Substitutions in an antibody Fv directed at an Acidianus SHSP domain-containing protein

Target sequence: MMVEDPEIDVLFTDKKVLVLMDFRDRDLKTTDLLIRADSSYLYVYDPHSNSVVKVIQFPKRVDFSSLQVTEKNGIISVTLLKYT

Starting Fv: VH: QVQLVQSGAEVKKPGASVKVSCKASGYDFLIYDLSWVRQAPGQGIEWMGWIFPLVGRTNYAQKVQGRVTMTTDRSTSTAYMDLRSLRSDDTAVYYCARLGQDDEWSYEEGPYTAVWGQGTTVTVSS VL: DVVMTQSPLSLPVTLGQPASISCRSSQSLLLSNGDNYLNWFQQRPGQSPRRLIYKASNRDSGVPDRFSGSGSGTDFTLKISRVEAEDVGFYYCMQDLFDPYTFGGGTKVEIK

Co-folded model of the target and the binder:
């Protein structure tokens, strides 16, 4: 049974995937989180707890070299281009 | 200094299994993929698969799919490659290697040097 | 799978002379950031492979500047400007953009 993750919104435009992650209710230092993408997955890692925070599968292949990450006030925004 | 140190040579009979270890040091073992490759005598290099230790995700080459299992032990920073149902054409030097360039994390500085283990000779003969 | 085709398979060279090895991939290795996911490895006799070049043109740490890589998309070249005795061995290209990672068939460099 799949339950929607209330901390994550995934938006799909013509050319982009946007992933919004709201960590304001978590005991995390969001400025210290590490983000990695490959063509299929986004990983969020907390080096302080040595643990995975999120694993997000992209619905379609992305160009992982286009990764852009911003952090503001406990919210992490990730943008990637779709692979063409 | 970054190192990958592998277990010693193995001699096996057809139908047996082999488990090669690869102990990592000098880097964060969890957050980078680790590949296994092999090289038959006088032959080129054949990629067998990778494991991402942080989440345990694996990807196996088609030729060994169904016969190989790659695992890690994060407490010892050690990777394992278990190849079952051995055949004479599995005779090779097996390497673990840190390959791939864009496994970089978003806030990490620059690429790192690729590293190969010293190799483990596996001989399969009757 | 992405097929990597190297030429020549055997390359006898004279000491001090240039050498050139070609690698062609069956798919483009270029991504939107301008990087090409093509690597060159050297394997000296009896040793583990060593990376020389990453992202088509960047020398790895400790690699002499007589080694250079070039090319983009599907066609790539490794050059040795002046071959030295220690350059004998096998050279492999490898792509790391698509799973599975794939290697070229190798080029044997030897002194004639």
């Amino acid at each position: 049974m799949m339950v929607e993750d209330p901390e994550i919104d995934v938006l799909f435009t013509d050319k982009k995937v946007l992933v919004l992650m709201d960590f304001r209710d978590r005991d995390l230092k969001t400025t210290d989180l590490l983000i990695r993408a490959d063509s299929s997955y986004l990983y969020v890692y907390d080096p302080h707890s040595n643990s995975v925070v999120k694993v997000i599968q992209f619905p379609k292949r992305v160009d992982f070299s286009s990764l852009q990450v911003t952090e503001k006030n406990g919210i992490i925004s990730v943008t990637l281009l779709k692979y063409t | 200094q970054v190192q990958l140190v592998q277990s010693g040579a193995e001699v096996k009979k057809p139908g047996a299994s082999v488990k090669v270890s690869c102990k990592a040091s000098g880097y964060d073992f969890l957050i980078y993929d680790l590949s296994w490759v092999r090289q038959a005598p006088g032959q080129g290099i054949e990629w067998m698969g990778w494991i991402f230790p942080l989440v345990g995700r694996t990807n196996y080459a088609q030729k060994v799919q169904g016969r190989v299992t790659m695992t890690t032990d994060r407490s010892t920073s050690t990777a394992y490659m278990d190849l079952r149902s051995l055949r004479s054409d599995d005779t090779a030097v097996y390497y673990c290697a840190r390959l791939g360039q864009d496994d970089e994390w978003s806030y990490e500085e620059g690429p790192y040097t690729a590293v190969w283990g010293q190799g483990t000779t596996v001989t399969v003969s009757s | 799978d992405v097929v990597m085709t190297q030429s020549p398979l055997s390359l006898p060279v004279t000491l001090g002379q240039p050498a050139s090895i070609s690698c062609r991939s069956s798919q483009s290795l270029l991504l939107s950031n301008g990087d090409n996911y093509l690597n060159w490895f050297q394997q000296r006799p009896g040793q583990s492979p060593r990376r020389l070049i990453y992202k088509a043109s960047n020398r790895d740490s400790g690699v002499p500047d007589r080694f250079s890589g070039s090319g983009s998309g599907t066609d790539f070249t490794l050059k040795i400007s002046r071959v030295e005795a220690e350059d004998v061995g096998f050279y492999y290209c490898m792509q790391d953009l698509f799973d599975p990672y794939t290697f070229g068939g190798g080029t044997k460099v030897e002194i004639k």

The site spans the target's strand around Leu34 to Ala37, neighbouring Tyr41, Tyr43 and Tyr45, and the stretch from Arg61 to Val69. The heavy chain mainly covers the strand and the tyrosines, with salt bridges to Arg36 and Asp38, while the light chain sits over Arg61 to Ser65 and Tyr83. Antibody residues carry the prefix H: or L:, target residues carry none, and numbering is sequential along each chain. All structures and binding effects described here are computed, not measured. Each mutant is built on and compared with the baseline, the best design up to that point.

The first mutant is L:Leu31Phe + L:Asn33Phe, in CDR-L1. The leucine lies against Asp63, Phe64 and Ser65, and the asparagine touches Ser65. Predicted affinity falls. The mutant cannot be placed reliably on the target, so the idea that two rings crowd this spot remains a guess.

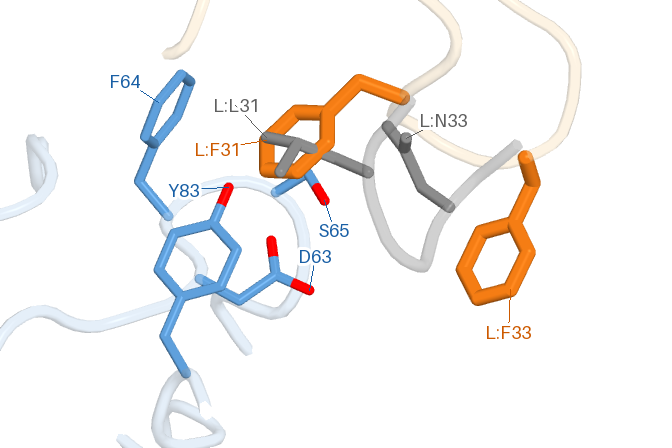
L:Leu31Phe + L:Asn33Phe near Asp63, Phe64, Ser65 and Tyr83, with old side chains gray, new ones orange and target residues blue. Each close-up shows one of several predicted models, with close polar atoms joined by dashes; the text goes by what most predictions agree on, which may be fewer bonds.

H:Tyr107Leu + L:Leu31Lys replaces a CDR-H3 tyrosine resting on Leu33, Leu34 and Val69, along with the same light-chain leucine. It scores far below the baseline. Again the modelled binding position is too uncertain to read, although a charged lysine would plausibly be a poor partner for Phe64.

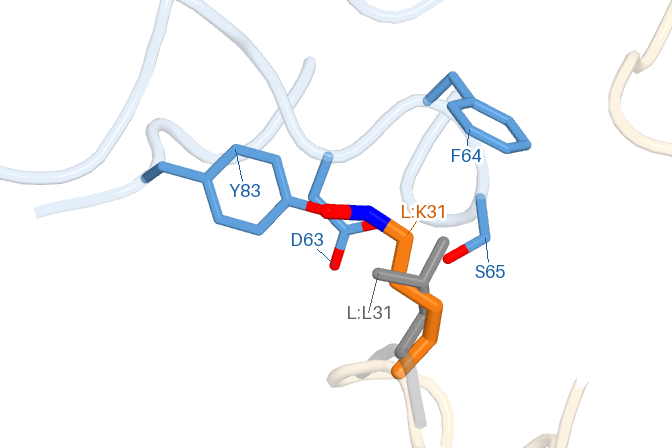
L:Leu31Lys beside Asp63, Phe64, Ser65 and Tyr83.

H:Ser106Tyr + H:Tyr107Asn changes that tyrosine and the preceding serine, which hydrogen-bonds to the Ile35 backbone through both its main chain and its hydroxyl. Predicted affinity rises sharply, and both substitutions are carried forward. H:Tyr106 keeps the main-chain bond and reaches Leu67, Gln68 and Val69. H:Asn107 has no stable partner in this model, while H:Glu108 now meets Leu34. An aromatic ring may fit this largely nonpolar surface better from position 106.

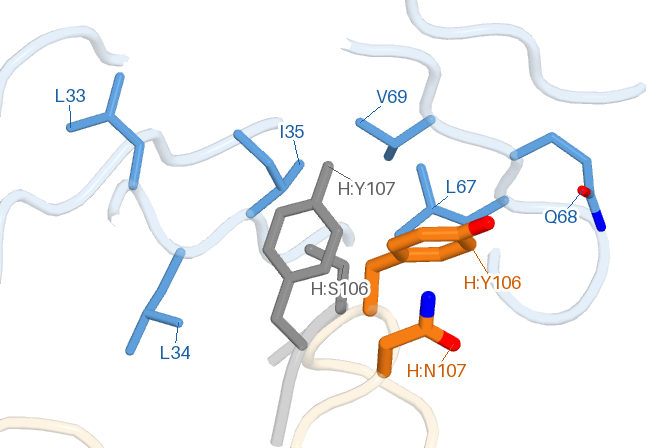
H:Ser106Tyr + H:Tyr107Asn among Leu33, Leu34, Ile35, Leu67, Gln68 and Val69.

H:Asp102His + H:Asp103Tyr + H:Glu104Thr + H:Tyr112Asp also alters CDR-H3. Of the old residues, only the glutamate holds the target steadily, touching Phe64, forming a salt bridge with Arg36 and pairing with the Ala37 backbone. The mutant outperforms in silico and becomes the baseline. H:His102 meets Phe64, H:Tyr103 lies along Arg36 and Asp38, and H:Thr104 keeps the backbone bond while touching Leu67. H:Asp112 stays unengaged, and H:Asn107 gains a bond to the Thr31 backbone. The added surface and reduced negative charge near Asp38 may together outweigh the lost salt bridge.

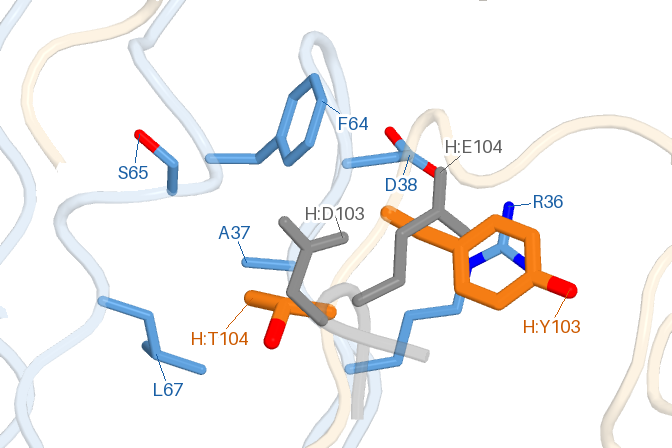
H:Glu104Thr and H:Asp103Tyr with Arg36, Ala37, Asp38, Phe64 and Leu67.

H:Tyr103Asn + H:Thr104Val exchanges the ring against Arg36 and Asp38 and the threonine that holds Ala37 and Leu67. It comes out behind in the prediction. Both new residues merely graze Arg36, and the Ala37 backbone bond disappears. Losing the ring may loosen this part of the loop, though the two changes cannot be separated here.

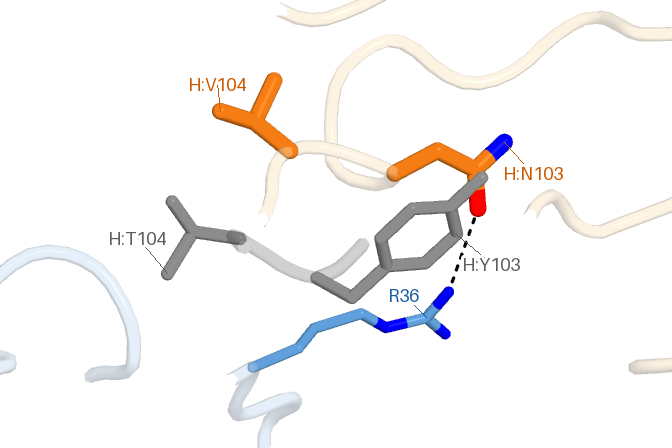
H:Tyr103Asn + H:Thr104Val near Arg36, with the old binder overlaid on the new pose.

H:Asn107Gly + L:Ser32Ala removes two polar groups. In the current baseline, the asparagine bonds to the backbone of Thr31 and Leu33 and touches Leu34, and the serine bonds to Asp63 and Ser65. The pair is expected to reduce affinity. Glycine only brushes Leu34, and alanine retains just its main-chain bond to Asp63, so the missing side-chain hydrogen bonds are a likely cause.

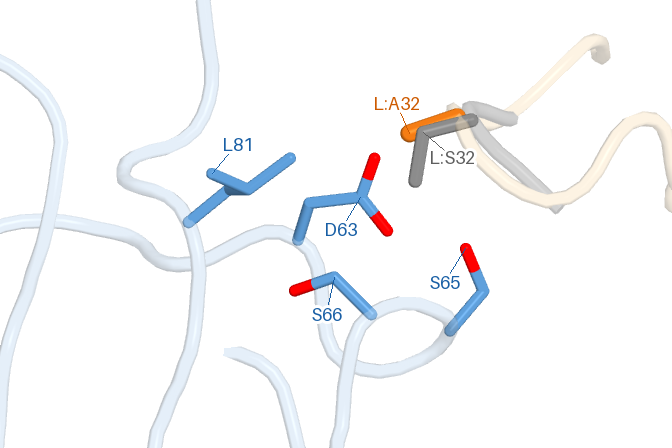
L:Ser32Ala beside Asp63, Ser65, Ser66 and Leu81.

H:Tyr103His + H:Asn107Asp + L:Leu31Val changes the ring on Arg36 and Asp38, the same asparagine, and the leucine that now spans Asp63 to Ser65 and Tyr83. Predicted affinity falls steeply. Histidine keeps the tyrosine's partners, but aspartate loses hold of the target and valine reaches only Ser65. Aspartate's side chain cannot donate hydrogen bonds to backbone carbonyls, and valine is probably too short to reach Phe64.

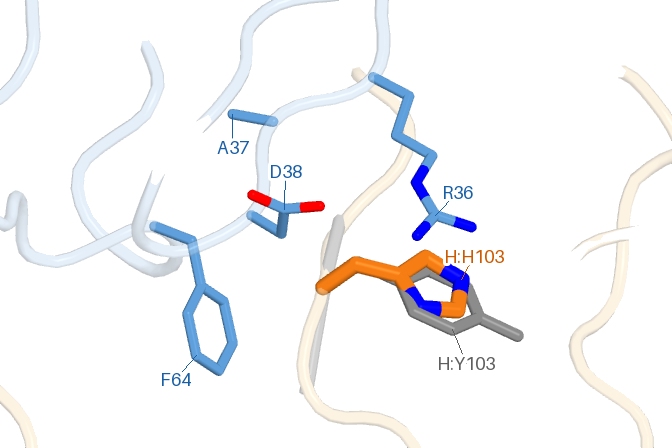
H:Tyr103His with Arg36, Ala37, Asp38 and Phe64.

H:His102Phe + H:Asn107Arg + L:Phe98Glu replaces the histidine on Phe64, the asparagine at Thr31 and Leu33, and a CDR-L3 ring resting on Arg61 and Tyr83. It scores below the baseline. The new heavy-chain residues preserve the old contacts, and glutamate forms a salt bridge with Arg61 and a hydrogen bond with Tyr83. The contacts give no clear explanation, though exposed polar bonds may not repay the loss of an aromatic face.

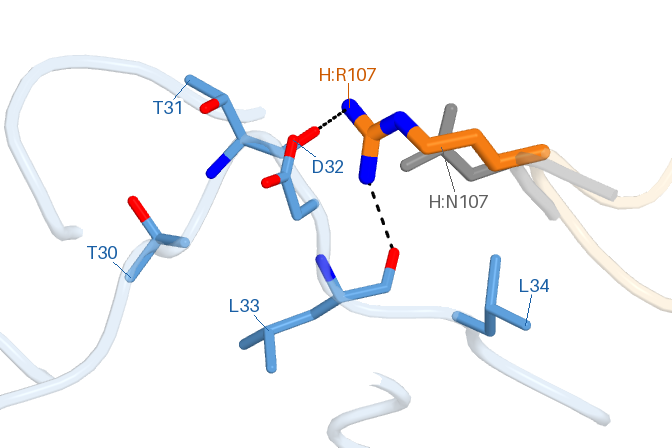
H:Asn107Arg next to Thr31, Asp32, Leu33 and Leu34.

H:Phe52Lys + H:His102Val + H:Trp105Gln + L:Leu31Asp acts across the site. The phenylalanine touches Arg36 and Tyr43, the histidine and leucine both meet Phe64, and the tryptophan covers Leu34 to Arg36 and Tyr45. The mutant underperforms badly in silico. The Fv shifts, and lysine takes over the Asp38 salt bridge from H:Arg57. Glutamine bonds to the backbone of Leu33 and Ile35, valine moves to Arg36, and aspartate sits near the like-charged Asp63. Lost nonpolar coverage and charge repulsion probably both contribute.

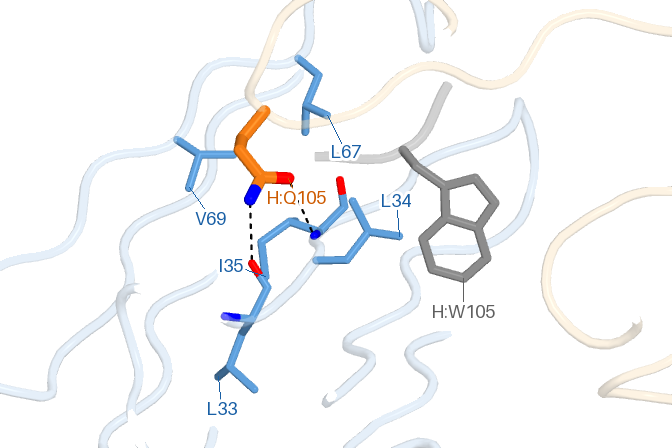
H:Trp105Gln near Leu33, Leu34, Ile35, Leu67 and Val69, with the old binder overlaid on the new pose.

H:Ile31Leu + H:Thr104Ile + H:Glu108Tyr changes an isoleucine against Tyr45, the threonine at Ala37 and Leu67, and a glutamate that by now only skims Leu34. It is expected to enhance affinity, and all three substitutions enter the baseline. Leucine stays on Tyr45, isoleucine adds Phe64 while keeping the threonine's contacts, and tyrosine settles against Leu34. Fuller coverage of hydrophobic side chains is the likely benefit.

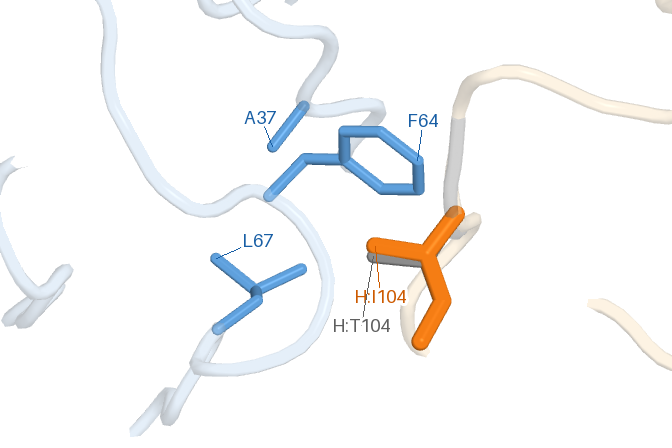
H:Thr104Ile with Ala37, Phe64 and Leu67.

H:Asp33Glu + H:His102Asn lengthens the acid paired with Arg36 and replaces the ring on Phe64. Predicted affinity is essentially unchanged, and the baseline stands. The salt bridge survives, although glutamate comes close to Asp38, and asparagine still touches Phe64. Position 102 appears not to require a ring.

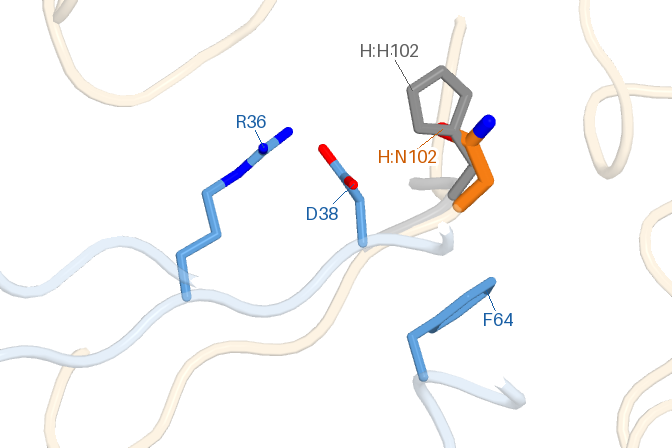
H:His102Asn near Arg36, Asp38 and Phe64.

H:Phe52Ile + L:Asn33Leu + L:Phe98Tyr alters residues that touch, respectively, Arg36 and Tyr43, Ser65, and Arg61 and Tyr83. The mutant scores level with the baseline and is not retained. Isoleucine keeps only Arg36, leucine moves to Ser66, and tyrosine keeps both partners while adding a hydrogen bond to Tyr83. Small gains and losses may cancel.

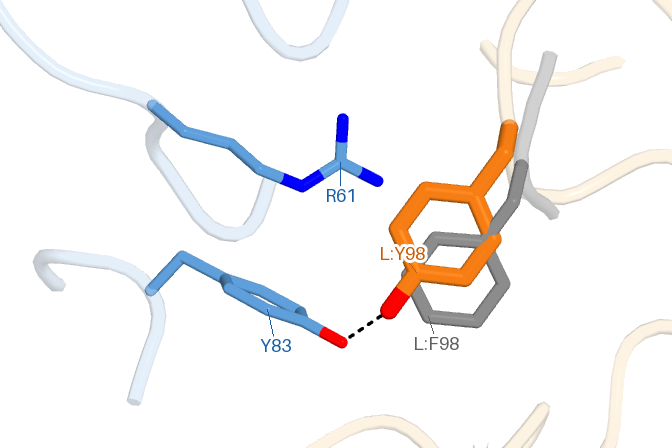
L:Phe98Tyr against Arg61 and Tyr83.

L:Ser32Val + L:Tyr37Phe removes the hydroxyls from the serine bonded to Asp63 and Ser65 and from a tyrosine touching Phe64. It comes out about even in the prediction and is set aside. Valine bonds to Asp63 and Ser65 through its main chain and contacts Ser66 and Leu81, while phenylalanine stays on Phe64. These contacts may compensate for the serine hydroxyl in a way that alanine's could not.

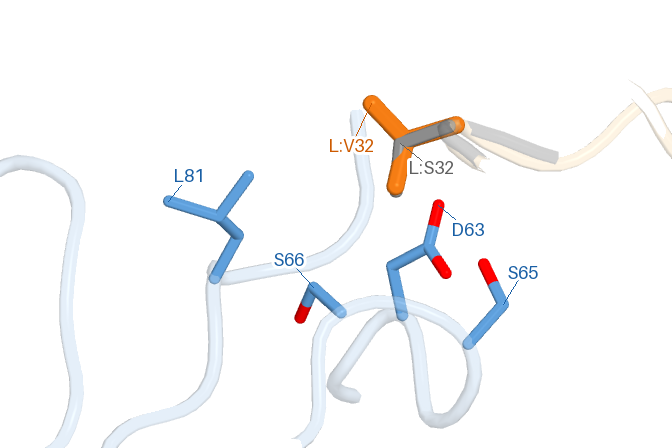
L:Ser32Val among Asp63, Ser65, Ser66 and Leu81.

H:Tyr103Asn + H:Asn107Asp + H:Tyr108Glu + L:Ser32Arg replaces the rings on Arg36 and Leu34, the asparagine bonded to Thr31 and Leu33, and the serine at Asp63 and Ser65. It scores far below the baseline. Asparagine stays with Arg36, but aspartate disengages, glutamate hardly reaches Leu34, and arginine touches Leu81 without pairing with Asp63. H:Ile104 also loses Ala37 and Phe64. The Ala37 bond is thus absent from both mutants carrying H:Asn103, suggesting that a ring there helps seat the loop.

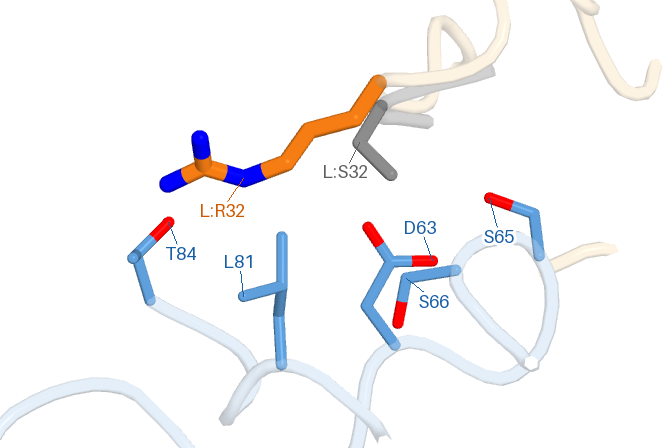
L:Ser32Arg near Asp63, Ser65, Ser66, Leu81 and Thr84.

H:Phe52Leu + H:Ile104Val trims the residue on Arg36 and Tyr43 and the one holding Ala37, Phe64 and Leu67. Predicted affinity holds roughly steady, so the baseline remains. Both smaller residues keep those contacts. Valine's fit here points to the loss of H:Tyr103 as the likelier fault in the earlier H:Tyr103Asn + H:Thr104Val mutant.

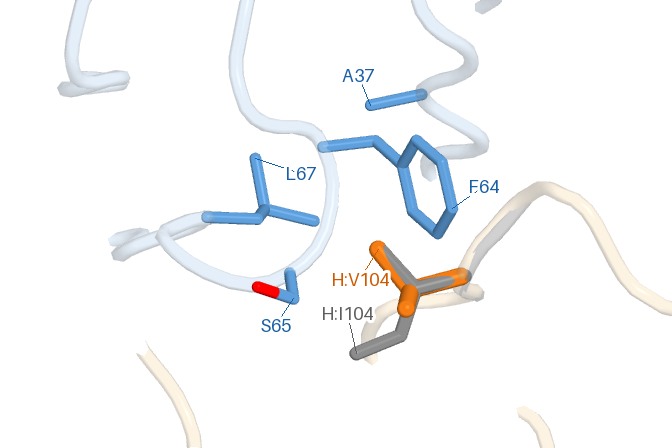
H:Ile104Val with Ala37, Phe64, Ser65 and Leu67.

The best design overall is the baseline established by H:Ile31Leu + H:Thr104Ile + H:Glu108Tyr. It scores far above the starting Fv, and its interface is modelled with confidence. It differs from the start by H:Ile31Leu + H:Asp102His + H:Asp103Tyr + H:Glu104Ile + H:Ser106Tyr + H:Tyr107Asn + H:Glu108Tyr + H:Tyr112Asp, with the light chain unchanged.

Final Fv: VH: QVQLVQSGAEVKKPGASVKVSCKASGYDFLLYDLSWVRQAPGQGIEWMGWIFPLVGRTNYAQKVQGRVTMTTDRSTSTAYMDLRSLRSDDTAVYYCARLGQHYIWYNYEGPDTAVWGQGTTVTVSS VL: DVVMTQSPLSLPVTLGQPASISCRSSQSLLLSNGDNYLNWFQQRPGQSPRRLIYKASNRDSGVPDRFSGSGSGTDFTLKISRVEAEDVGFYYCMQDLFDPYTFGGGTKVEIK

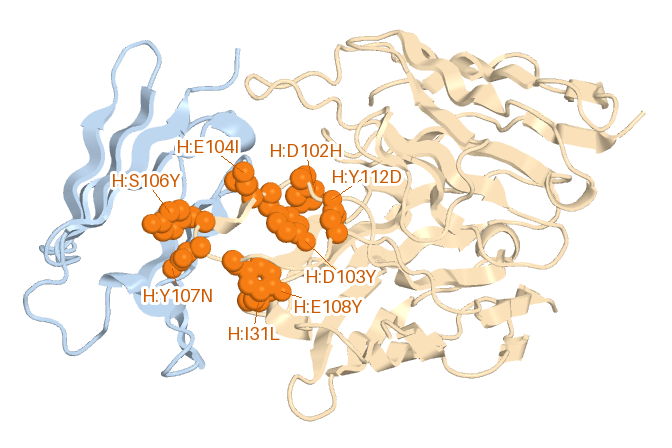
The final complex, with the target pale blue, the binder pale orange and side chains that differ from the start as orange spheres.

The predictions favor a CDR-H3 that pairs its backbone with Ile35 and Ala37 and covers the surrounding surface with large side chains. That means aromatic residues at H:103, H:105, H:106 and H:108, isoleucine or valine at H:104 facing Phe64 and Leu67, and a hydrogen-bond donor such as asparagine at H:107. Around this core, an acid at H:33 pairs with Arg36, H:Arg57 pairs with Asp38, and nonpolar residues at H:31, H:52 and H:54 cover Tyr43 and Tyr45. In the light chain, the predictions favor leucine at L:31, serine or valine at L:32, and rings at L:37 and L:98.

They disfavor aspartate at H:107, asparagine at H:103, any of the tested replacements for L:Leu31, and trading nonpolar contacts for charged ones, even where a new salt bridge forms. Because every mutant combines substitutions, these position-level preferences remain inferences.